The surface this antibody covers on its target, a bacterial HNH endonuclease, runs from a helix onto a neighbouring strand. Greasy side chains sit in the middle of it, and positively charged arginines and lysines crowd its edges. A good binder has to satisfy both: flat, oily contacts at the centre and well-placed negative charge around the rim. Everything here is computed, not measured: a model predicts each complex, and its scoring of the interface decides how each variant compares.

The target, as modelled, is this sequence: MTTTTSDFRNELIRLLAKAQEFGFIAVDINAGQIHRRVGDYPGKDHRMPACCAAMLGTMTLDDEIVVQPPSGKGARLTIRYRLPRPPVK

The starting antibody, heavy chain (H:) then light chain (L:), is: VH: QVQLQESGPGLVKPSETLSVTCTVSGGGESISPYAWGWIRQPPGKGLEWIGSIYFDGLIDYNPSLKSRVTISVDTSKNQFSLKLSSVTAADTAVYYCARLINESIKYYSPNSDGYQEHWGQGTLVTVSS VL: DIQMTQSPSTLSASVGDSVTITCRASQSVLSYLAWYQQKPGKAPKLLIYKASTLQSGVPSRFSGSGSGTEFTLTISSLQPDDFATYYCQQGLDPPWTFGQGTKLEIK

Predicted starting complex, target first:
Amino acid sequence: MTTTTSDFRNELIRLLAKAQEFGFIAVDINAGQIHRRVGDYPGKDHRMPACCAAMLGTMTLDDEIVVQPPSGKGARLTIRYRLPRPPVK
Amino acid sequence: QVQLQESGPGLVKPSETLSVTCTVSGGGESISPYAWGWIRQPPGKGLEWIGSIYFDGLIDYNPSLKSRVTISVDTSKNQFSLKLSSVTAADTAVYYCARLINESIKYYSPNSDGYQEHWGQGTLVTVSS
Amino acid sequence: DIQMTQSPSTLSASVGDSVTITCRASQSVLSYLAWYQQKPGKAPKLLIYKASTLQSGVPSRFSGSGSGTEFTLTISSLQPDDFATYYCQQGLDPPWTFGQGTKLEIK
């Protein structure tokens, strides 16, 4: 079973919603931690580029990359997401 | 001020299951929305992270122990517990629970979850026949 | 896993001295590094996190510096209370690995 960008996006949205529920105004999310929550990481069948794409694709202009890895392997990618999230359209 | 206290049997036989419970009290604190961790230290040796419970309820384990370790939460008792199965003498250690750092009441950072700001006093668990 | 190596393993010093303890990571941890103090029979106590941020209640004679793979803990004007074992810990990627410790002994 291959994890997809949709799987990573759904987990990110769940985590952001949980952080918003607790009243946080921002949350830093690390790509490795998202992938560990979805599964198959660490491991040879990981889909870290898809995880990073989901994280980057969910950013708004108020969000900030706080760690940008230099390679295409982006487990260290860390984004600060501002809360509350605007509605998804 | 948050207080953490470890409890459990101090002696466990080889091949059995080690069990420690952390009770959180003081200052009106609860398990949520904080992150919590388990760390162990064999006598005279260094520290090893065992696993953590994050603000969203996810439980993550050190890969070196993942096949043998279970962490569980009882929010009604403000407790979280560690079980380690199939123990050997190498599992003899002081077991600590801890609350991970929260830099701000306004935001949560999972990358700061590696740091333990409040520790319990620890409980020695000895694995011996 | 990111391996953390401390040096020296043991350090002897006198009250009033200044000492430096070094922590090296096997790969860059950026600035995600903490320092702990542990006395015999006690739990570790957080001193510094994010390489240089002093935890509330820790005396200013403790300072941390470094980034990437090389980090230092400096204790200026040692007090009797400072003789303990010190551990570093990386906070970038799990597993959250610790250094093997540096024992600071009274000379």

Numbers simply count along each chain, not by an antibody numbering scheme. In the starting model, H:Phe55 rests on target Leu15, Lys18, Ala19 and Phe22. H:Asp56 forms salt bridges with target Arg14 and Arg37, although target Glu11, another negative charge, is close by. The third heavy-chain loop runs beside target residues 24 to 28, and the light chain reaches target Val67 and Arg76. This is the first baseline.

Should H: phenylalanine 55 to tyrosine, aspartate 60 to asparagine and lysine 106 to aspartate be made together, recognition of the target is predicted to deteriorate. In the baseline, Phe55 covers the greasy helix patch, Asp60 grazes target Arg36, and Lys106 pairs backbone to backbone with target Ile25. The model finds no reliable placement for the variant, so its new contacts can't be read. Asparagine gives up a negative charge near an arginine, which may contribute, but the three changes can't be separated. The baseline stays.

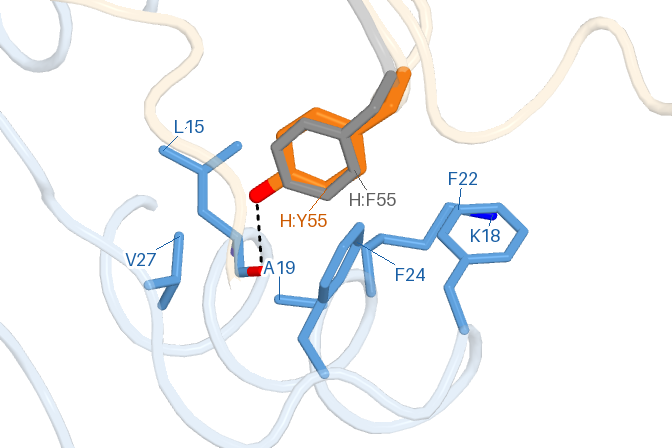
H: phenylalanine 55 to tyrosine, with target Leu15, Lys18, Ala19, Phe22, Phe24 and Val27; the old side chain is gray, the new one orange and the target blue. Only one of the repeated predictions is pictured each time, with dashes for its possible hydrogen bonds; the text goes by what most predictions agree on, which may be fewer bonds.

The variant with H: tyrosine 107 to proline and tyrosine 108 to arginine is likely to bind the target about as well as the baseline. Tyr107 lies against target Ala26, while Pro107 only brushes Ile25. Tyr108 loses its contact with target Phe24 and its backbone bonds to Ala26 and Asp28, leaving Arg108 with glancing touches. The whole pose shifts, H:Pro110 picks up Phe24, and L:Pro94 lets go of Arg36. The contacts don't show clearly why the losses cost so little. The baseline is unchanged.

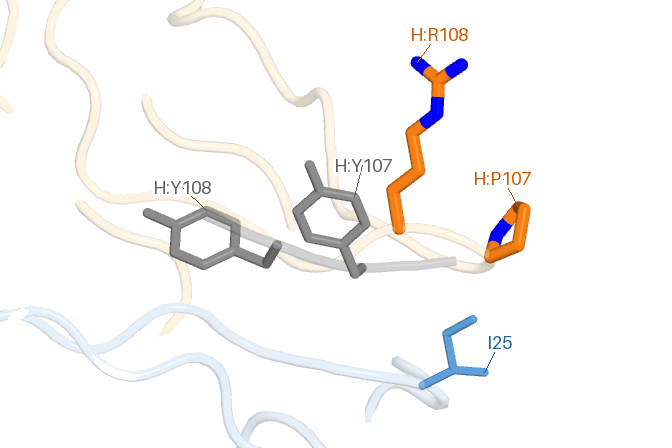
H: tyrosine 108 to arginine and tyrosine 107 to proline, near target Ile25.

Summary for H: lysine 106 to tyrosine with tyrosine 108 to arginine: a neutral change, by prediction. Tyr106 keeps both the backbone pairing and the packing that Lys106 has with target Ile25. Arg108 again loses the backbone bonds and the Phe24 contact, keeping only light touches on Ala26 and Asp28. Elsewhere H:Phe55 gains Phe24 and H:Asp56 loses Lys18. Position 106 holds on through its backbone, which may be why so different a side chain is tolerated here. The baseline remains as it was.

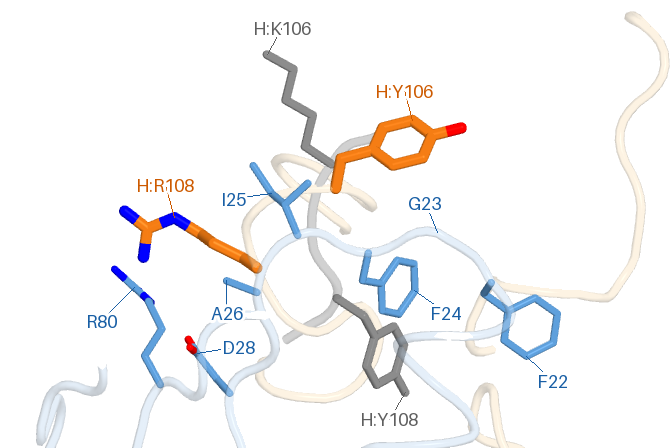
H: tyrosine 108 to arginine and lysine 106 to tyrosine, with target Phe22, Gly23, Phe24, Ile25, Ala26, Asp28 and Arg80.

Should H: tyrosine 107 to phenylalanine and proline 110 to lysine be made, recognition of the target is predicted to improve. Tyr107 rests on target Ala26 alone; Phe107 settles among Ala19, Phe24 and Val27. That is a greasy setting, and a ring without a hydroxyl probably suits it better. Pro110 gives up its contact with Asp28, and Lys110 merely brushes Ile25. L:Leu30 gains Arg76, while H:Asp56 loses its packing on Lys18. The pair was tested together, so Phe107 can't take all the credit. Both changes enter the baseline.

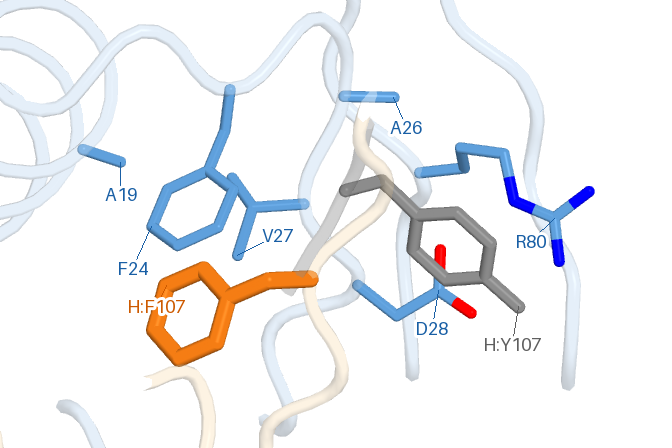
H: tyrosine 107 to phenylalanine, with target Ala19, Phe24, Ala26, Val27, Asp28 and Arg80.

The variant with H: leucine 58 to valine and aspartate 60 to arginine is likely to bind the target far less avidly than the baseline. Leu58 lies on target Arg37, and Asp60 now forms a salt bridge with Arg36. The variant has no dependable pose to compare. Arg60 would put positive charge where the target is already positive, a likely source of trouble, though the smaller Val58 may matter too. Neither change is kept.

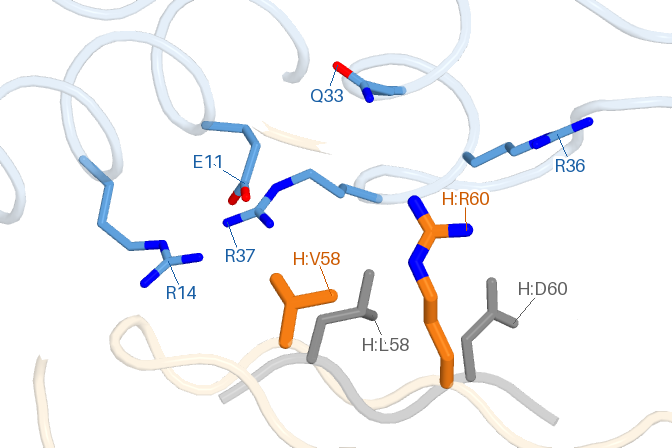
H: leucine 58 to valine and aspartate 60 to arginine, with target Glu11, Arg14, Gln33, Arg36 and Arg37.

Summary for H: aspartate 56 to leucine with lysine 106 to methionine: a large predicted setback. Asp56 bridges target Arg14 and Arg37 and touches Leu15, while Lys106 now pairs through its backbone with Asp28. The model can't place the variant securely. Leucine has no charge to offer the two arginines, which plausibly accounts for part of the loss. The baseline stands.

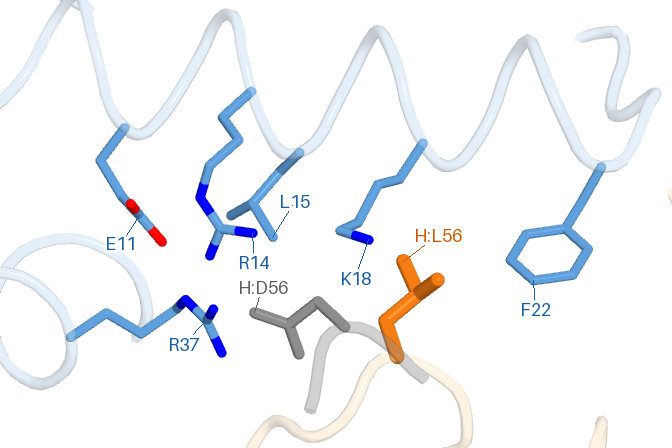
H: aspartate 56 to leucine, with target Glu11, Arg14, Leu15, Lys18, Phe22 and Arg37.

Should H: isoleucine 31 to phenylalanine, phenylalanine 55 to aspartate and lysine 110 to valine be made, recognition of the target is predicted to deteriorate badly. Ile31 has no lasting contact at this stage and Lys110 only grazes target Ile25, but Phe55 covers Leu15, Lys18, Ala19 and Phe22. The new pose is too uncertain to interpret. A charged aspartate is a poor match for that mostly greasy patch, so it is a reasonable suspect, not a proven one. The baseline is kept.

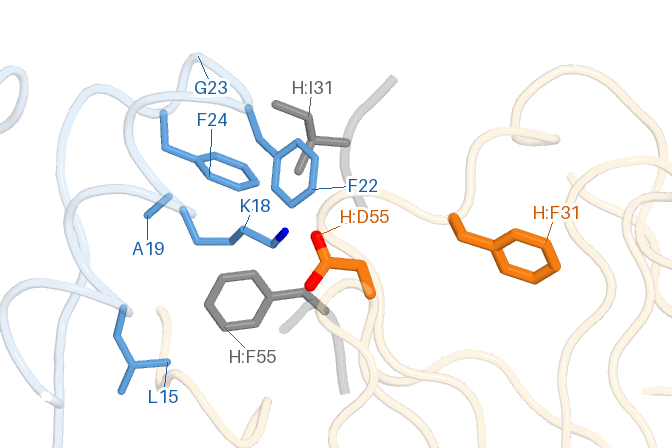
H: phenylalanine 55 to aspartate and isoleucine 31 to phenylalanine, with target Leu15, Lys18, Ala19, Phe22, Gly23 and Phe24.

The variant with H: lysine 106 to arginine and glycine 114 to aspartate is likely to bind the target more avidly than the baseline. The contacts hardly explain it. Arg106 keeps the same backbone pairing with target Asp28 that Lys106 had, and position 114 has no steady contact before or after. Both changes carry forward.

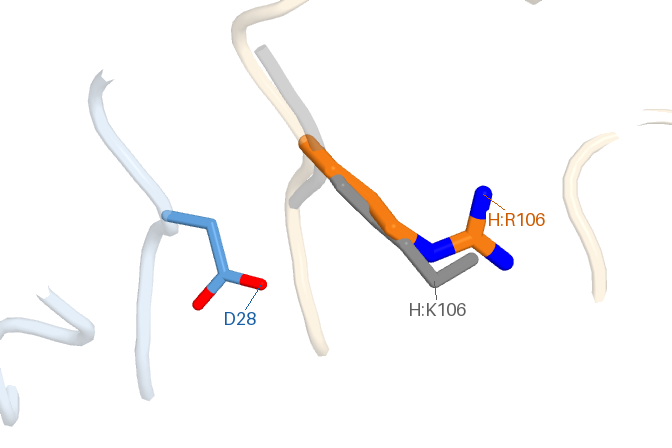
H: lysine 106 to arginine, beside target Asp28.

Summary for H: proline 33 to serine with serine 109 to lysine: a predicted setback. Pro33 sits against target Phe22 and Phe24, and Ser33 loses both. Lys109 does gain a firmer hold on Phe24, where Ser109 only skims Phe24 and Ile25, but the variant still falls behind. Small, polar serine probably offers little to two aromatic rings. The baseline doesn't move.

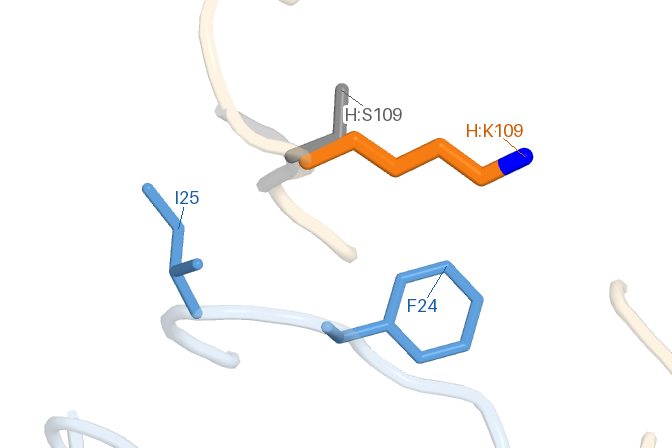
H: serine 109 to lysine, with target Phe24 and Ile25.

Should H: aspartate 56 to tryptophan and L: leucine 30 to tryptophan be made, recognition of the target is predicted to deteriorate. L:Trp30 gains plenty, resting on target Val67, Gln68, Pro69 and Arg76 where Leu30 has no steady contact. H:Trp56, however, only skims Leu15 and Lys18, and the salt bridges to Arg14 and Arg37 are gone. H:Phe55 also loses Ala19. The missing negative charge likely outweighs the new light-chain contacts. The baseline holds.

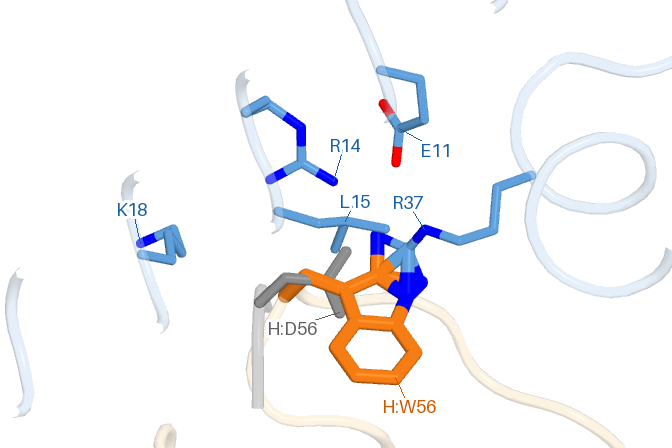
H: aspartate 56 to tryptophan, with target Glu11, Arg14, Leu15, Lys18 and Arg37.

The variant with H: glycine 28 to serine, tyrosine 54 to serine and L: leucine 92 to serine is likely to bind the target more avidly than the baseline. Again the contacts give no clear reason. H:28 touches nothing steadily either way, and H:54 brushes target Arg37 as tyrosine and as serine. L:92 trades a light touch on Asn30 and Gln33 for one on Asn30 and Arg76, and H:Phe55 even loses Ala19. All three changes join the baseline.

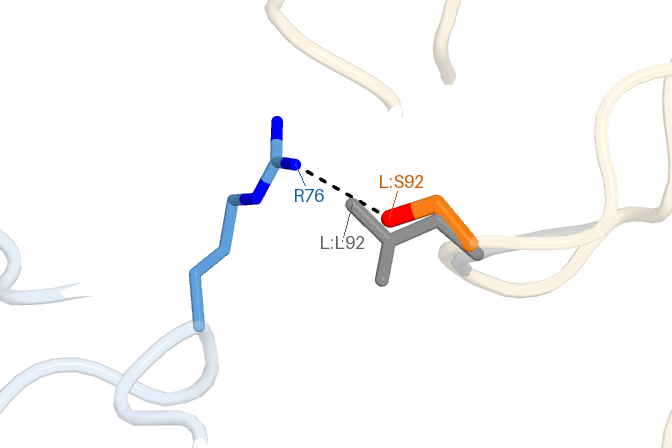
L: leucine 92 to serine, near target Arg76.

Summary for H: phenylalanine 107 to tyrosine with tyrosine 108 to arginine: a large predicted setback. Phe107's packing on target Ala19, Phe24 and Val27 thins to light touches on Phe24, Ala26 and Val27. Tyr108 has backbone bonds to Ile25 and Ala26 and hydrogen bonds to Asp28 and Arg80; Arg108 loses them all and just grazes Phe24 and Ile25. H:Phe55 regains Ala19, but H:Pro33 loses Phe24. Arginine 108 was neutral in earlier company, so its cost seems to depend on the surrounding loop. The baseline is retained.

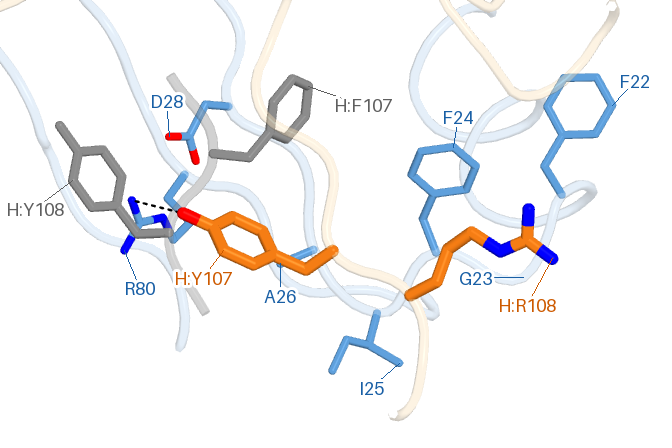
H: tyrosine 108 to arginine and phenylalanine 107 to tyrosine, with target Phe22, Gly23, Phe24, Ile25, Ala26, Asp28 and Arg80.

Should H: glutamate 103 to aspartate, L: leucine 30 to tyrosine and L: serine 92 to leucine be made, recognition of the target is predicted to improve greatly. The edited positions don't obviously show why. H:Asp103 loses Glu103's salt bridge with target Arg37, L:Tyr30 stays on Val67 as Leu30 did, and L:Leu92 swaps light touches on Asn30 and Arg76 for one on Val67. The gains lie nearby: H:Pro33 on Phe22, H:Ser104 on Gln33 and H:Ile105 on Leu15. Against them, H:Tyr108 loses its bond to Arg80, L:Ser28 its backbone bond to Arg76, and L:Pro94 its contact with Arg36. One possibility is that the heavy-chain loop settles better on the helix. All three changes enter the baseline.

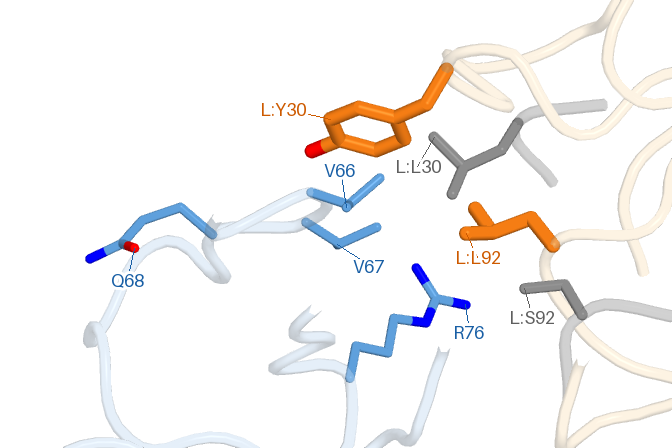
L: leucine 30 to tyrosine and serine 92 to leucine, with target Val66, Val67, Gln68 and Arg76.

The variant with H: isoleucine 31 to valine and serine 54 to aspartate is likely to bind the target about as well as the baseline. Val31 stays against target Phe22, as Ile31 does. Asp54 turns Ser54's light touch on Arg37 into a salt bridge, yet no overall gain is predicted. H:Asp56 already bridges Arg37, so a second negative charge may add little. Neither change is carried forward.

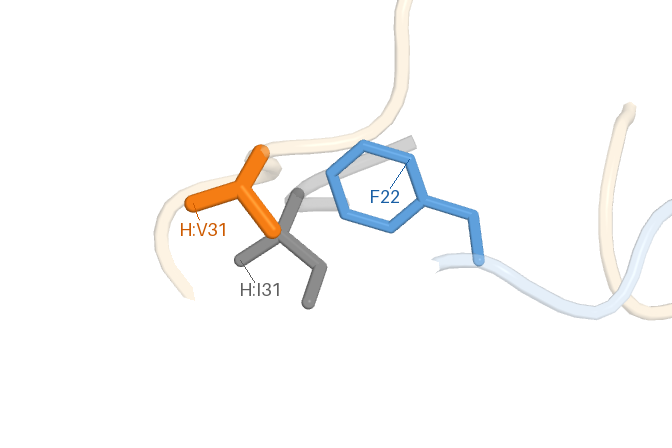
H: isoleucine 31 to valine, against target Phe22.

Summary for H: aspartate 60 to tryptophan, serine 104 to valine and tyrosine 108 to phenylalanine: a large predicted setback. Trp60 lies over target Arg36 and Arg37 but loses Asp60's salt bridge with Arg36. Val104 stays on Gln33. Phe108 keeps the backbone bonds to Ile25 and Ala26 and adds contact with Arg80, but loses the hydrogen bond to Asp28. H:Asp56 gains Leu15, H:Leu58 loses Arg36, and L:Tyr32 loses its own bond to Asp28. Lost polar partners fit the result, though no single change can be blamed. The baseline stays put.

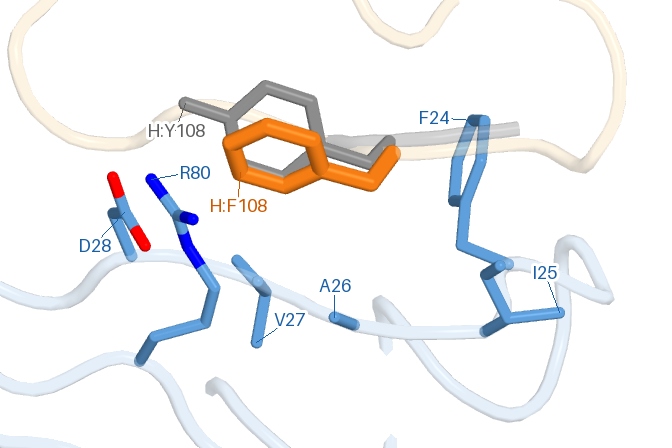
H: tyrosine 108 to phenylalanine, with target Phe24, Ile25, Ala26, Val27, Asp28 and Arg80.

Should H: aspartate 60 to glutamine, H: tyrosine 108 to isoleucine and L: tyrosine 32 to valine be made, recognition of the target is predicted to deteriorate badly. Gln60 only brushes target Gln33 and Arg36, with no salt bridge. Ile108 keeps its backbone bonds and packs on Ile25, Ala26 and Arg80, but loses Asp28. L:Val32 also loses Asp28, which Tyr32 both touches and hydrogen bonds. H:Phe55 gains Phe22 and H:Asp56 gains Leu15 and Lys18, while H:Leu58 loses Arg36. Greasy contact apparently can't replace the lost polar links. The baseline is untouched.

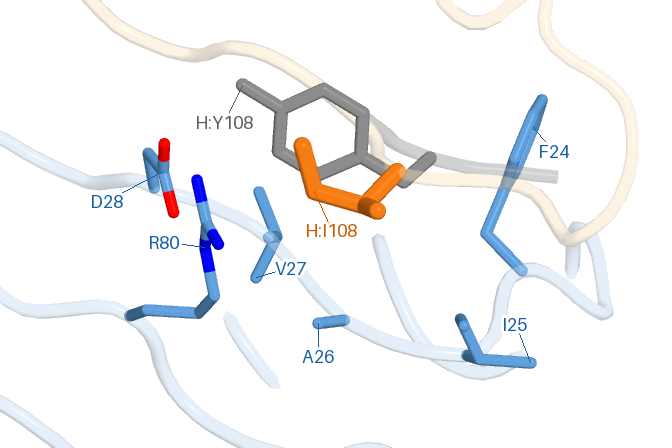
H: tyrosine 108 to isoleucine, with target Phe24, Ile25, Ala26, Val27, Asp28 and Arg80.

The variant with H: proline 33 to tryptophan and L: tyrosine 30 to isoleucine is likely to bind the target far less avidly than the baseline. Both new residues keep their old partners: Trp33 rests on target Phe22 and Phe24, and Ile30 on Val67. H:Asp56 gains Leu15, and new hydrogen bonds link H:Ser104 to Gln33 and H:Tyr108 to Arg80. But H:Ile31 loses Phe22, H:Leu58 loses Arg36 and H:Ile105 loses Leu15. Bulky tryptophan may crowd its neighbours, though the contacts don't settle it. The baseline remains.

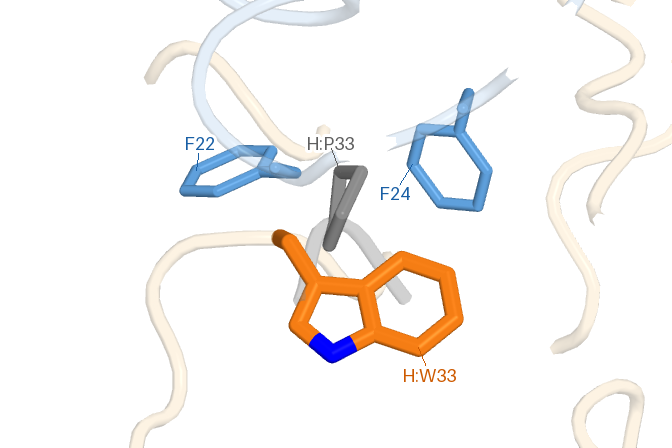
H: proline 33 to tryptophan, against target Phe22 and Phe24.

Summary for H: aspartate 56 to glutamate with tyrosine 115 to phenylalanine: a large predicted setback. Glu56 keeps the charge and the salt bridge with target Arg37, and packs on Leu15, Lys18 and Arg37, but loses Arg14. Phe115 loses Tyr115's contact with Phe24. H:Phe55 gains Phe22, H:Ser104 bonds to Gln33 and H:Arg106 packs on Asp28, while H:Ile105 loses Leu15 and L:Tyr32 its bond to Asp28. The longer glutamate side chain may not serve both arginines as aspartate does. The baseline is not replaced.

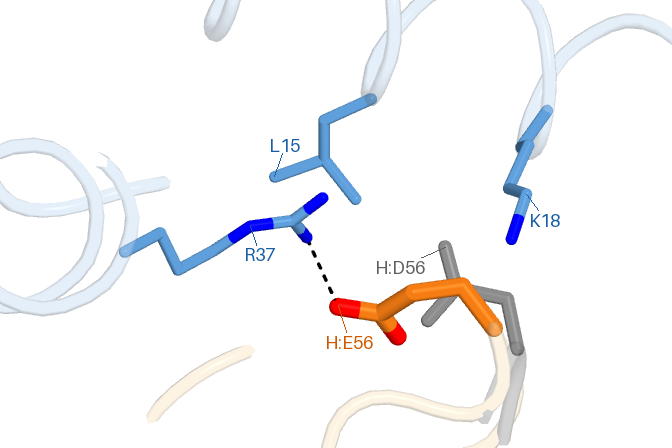
H: aspartate 56 to glutamate, with target Leu15, Lys18 and Arg37.

The overall best is therefore the variant that brought in H:Asp103, L:Tyr30 and L:Leu92, on top of the changes already carried. It is predicted to bind far better than the starting antibody, and the model is confident of its interface. Its sequence is: VH: QVQLQESGPGLVKPSETLSVTCTVSGGSESISPYAWGWIRQPPGKGLEWIGSISFDGLIDYNPSLKSRVTISVDTSKNQFSLKLSSVTAADTAVYYCARLINDSIRFYSKNSDDYQEHWGQGTLVTVSS VL: DIQMTQSPSTLSASVGDSVTITCRASQSVYSYLAWYQQKPGKAPKLLIYKASTLQSGVPSRFSGSGSGTEFTLTISSLQPDDFATYYCQQGLDPPWTFGQGTKLEIK

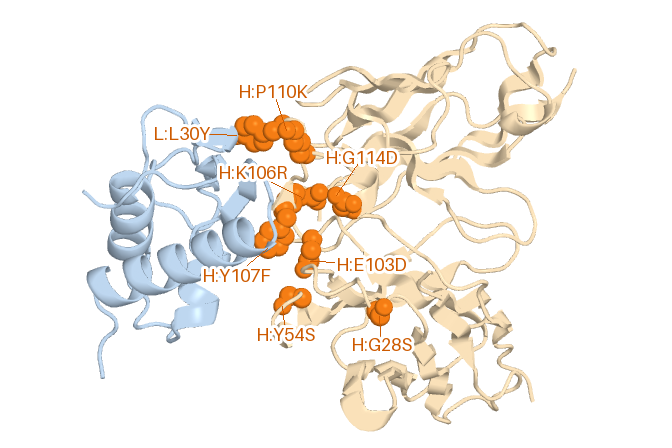
The whole final complex, with the target pale blue, the binder pale orange and the side chains that differ from the start shown as orange spheres.

What does this target want from a binder? On the greasy helix patch and the strand beside it, the predictions favor hydrophobic side chains of the right size: H:Phe55 over target Leu15 and Lys18, H:Pro33 against Phe22 and Phe24, and H:Phe107 among Ala19, Phe24 and Val27. Tyrosine or aspartate at 55, and serine or tryptophan at 33, appear only in variants that fall behind.

Around the arginines, they favor aspartate. H:Asp56 serves Arg14 and Arg37, and H:Asp60 serves Arg36. Every replacement tried at either position belongs to a losing variant, even glutamate at 56. More negative charge isn't automatically better, as the neutral result with Asp54 shows.

Along the strand, H:Tyr108 and L:Tyr32 each combine packing with a hydrogen bond to Asp28, and both look worth keeping. Arginine at 108 is tolerated in some settings and not in others. Position 106 works through its backbone, and arginine there sits in the best design, but aspartate and methionine appear in losing variants. On the light chain, tyrosine at 30 against Val67 is part of the best design, while tryptophan and isoleucine there come with losses.

The things to avoid are positive charge facing Arg36, charge on the greasy helix patch, and trading a salt bridge for bulk. Nearly all of these changes were tested in company, so these are leanings rather than rules, and none replaces a binding experiment.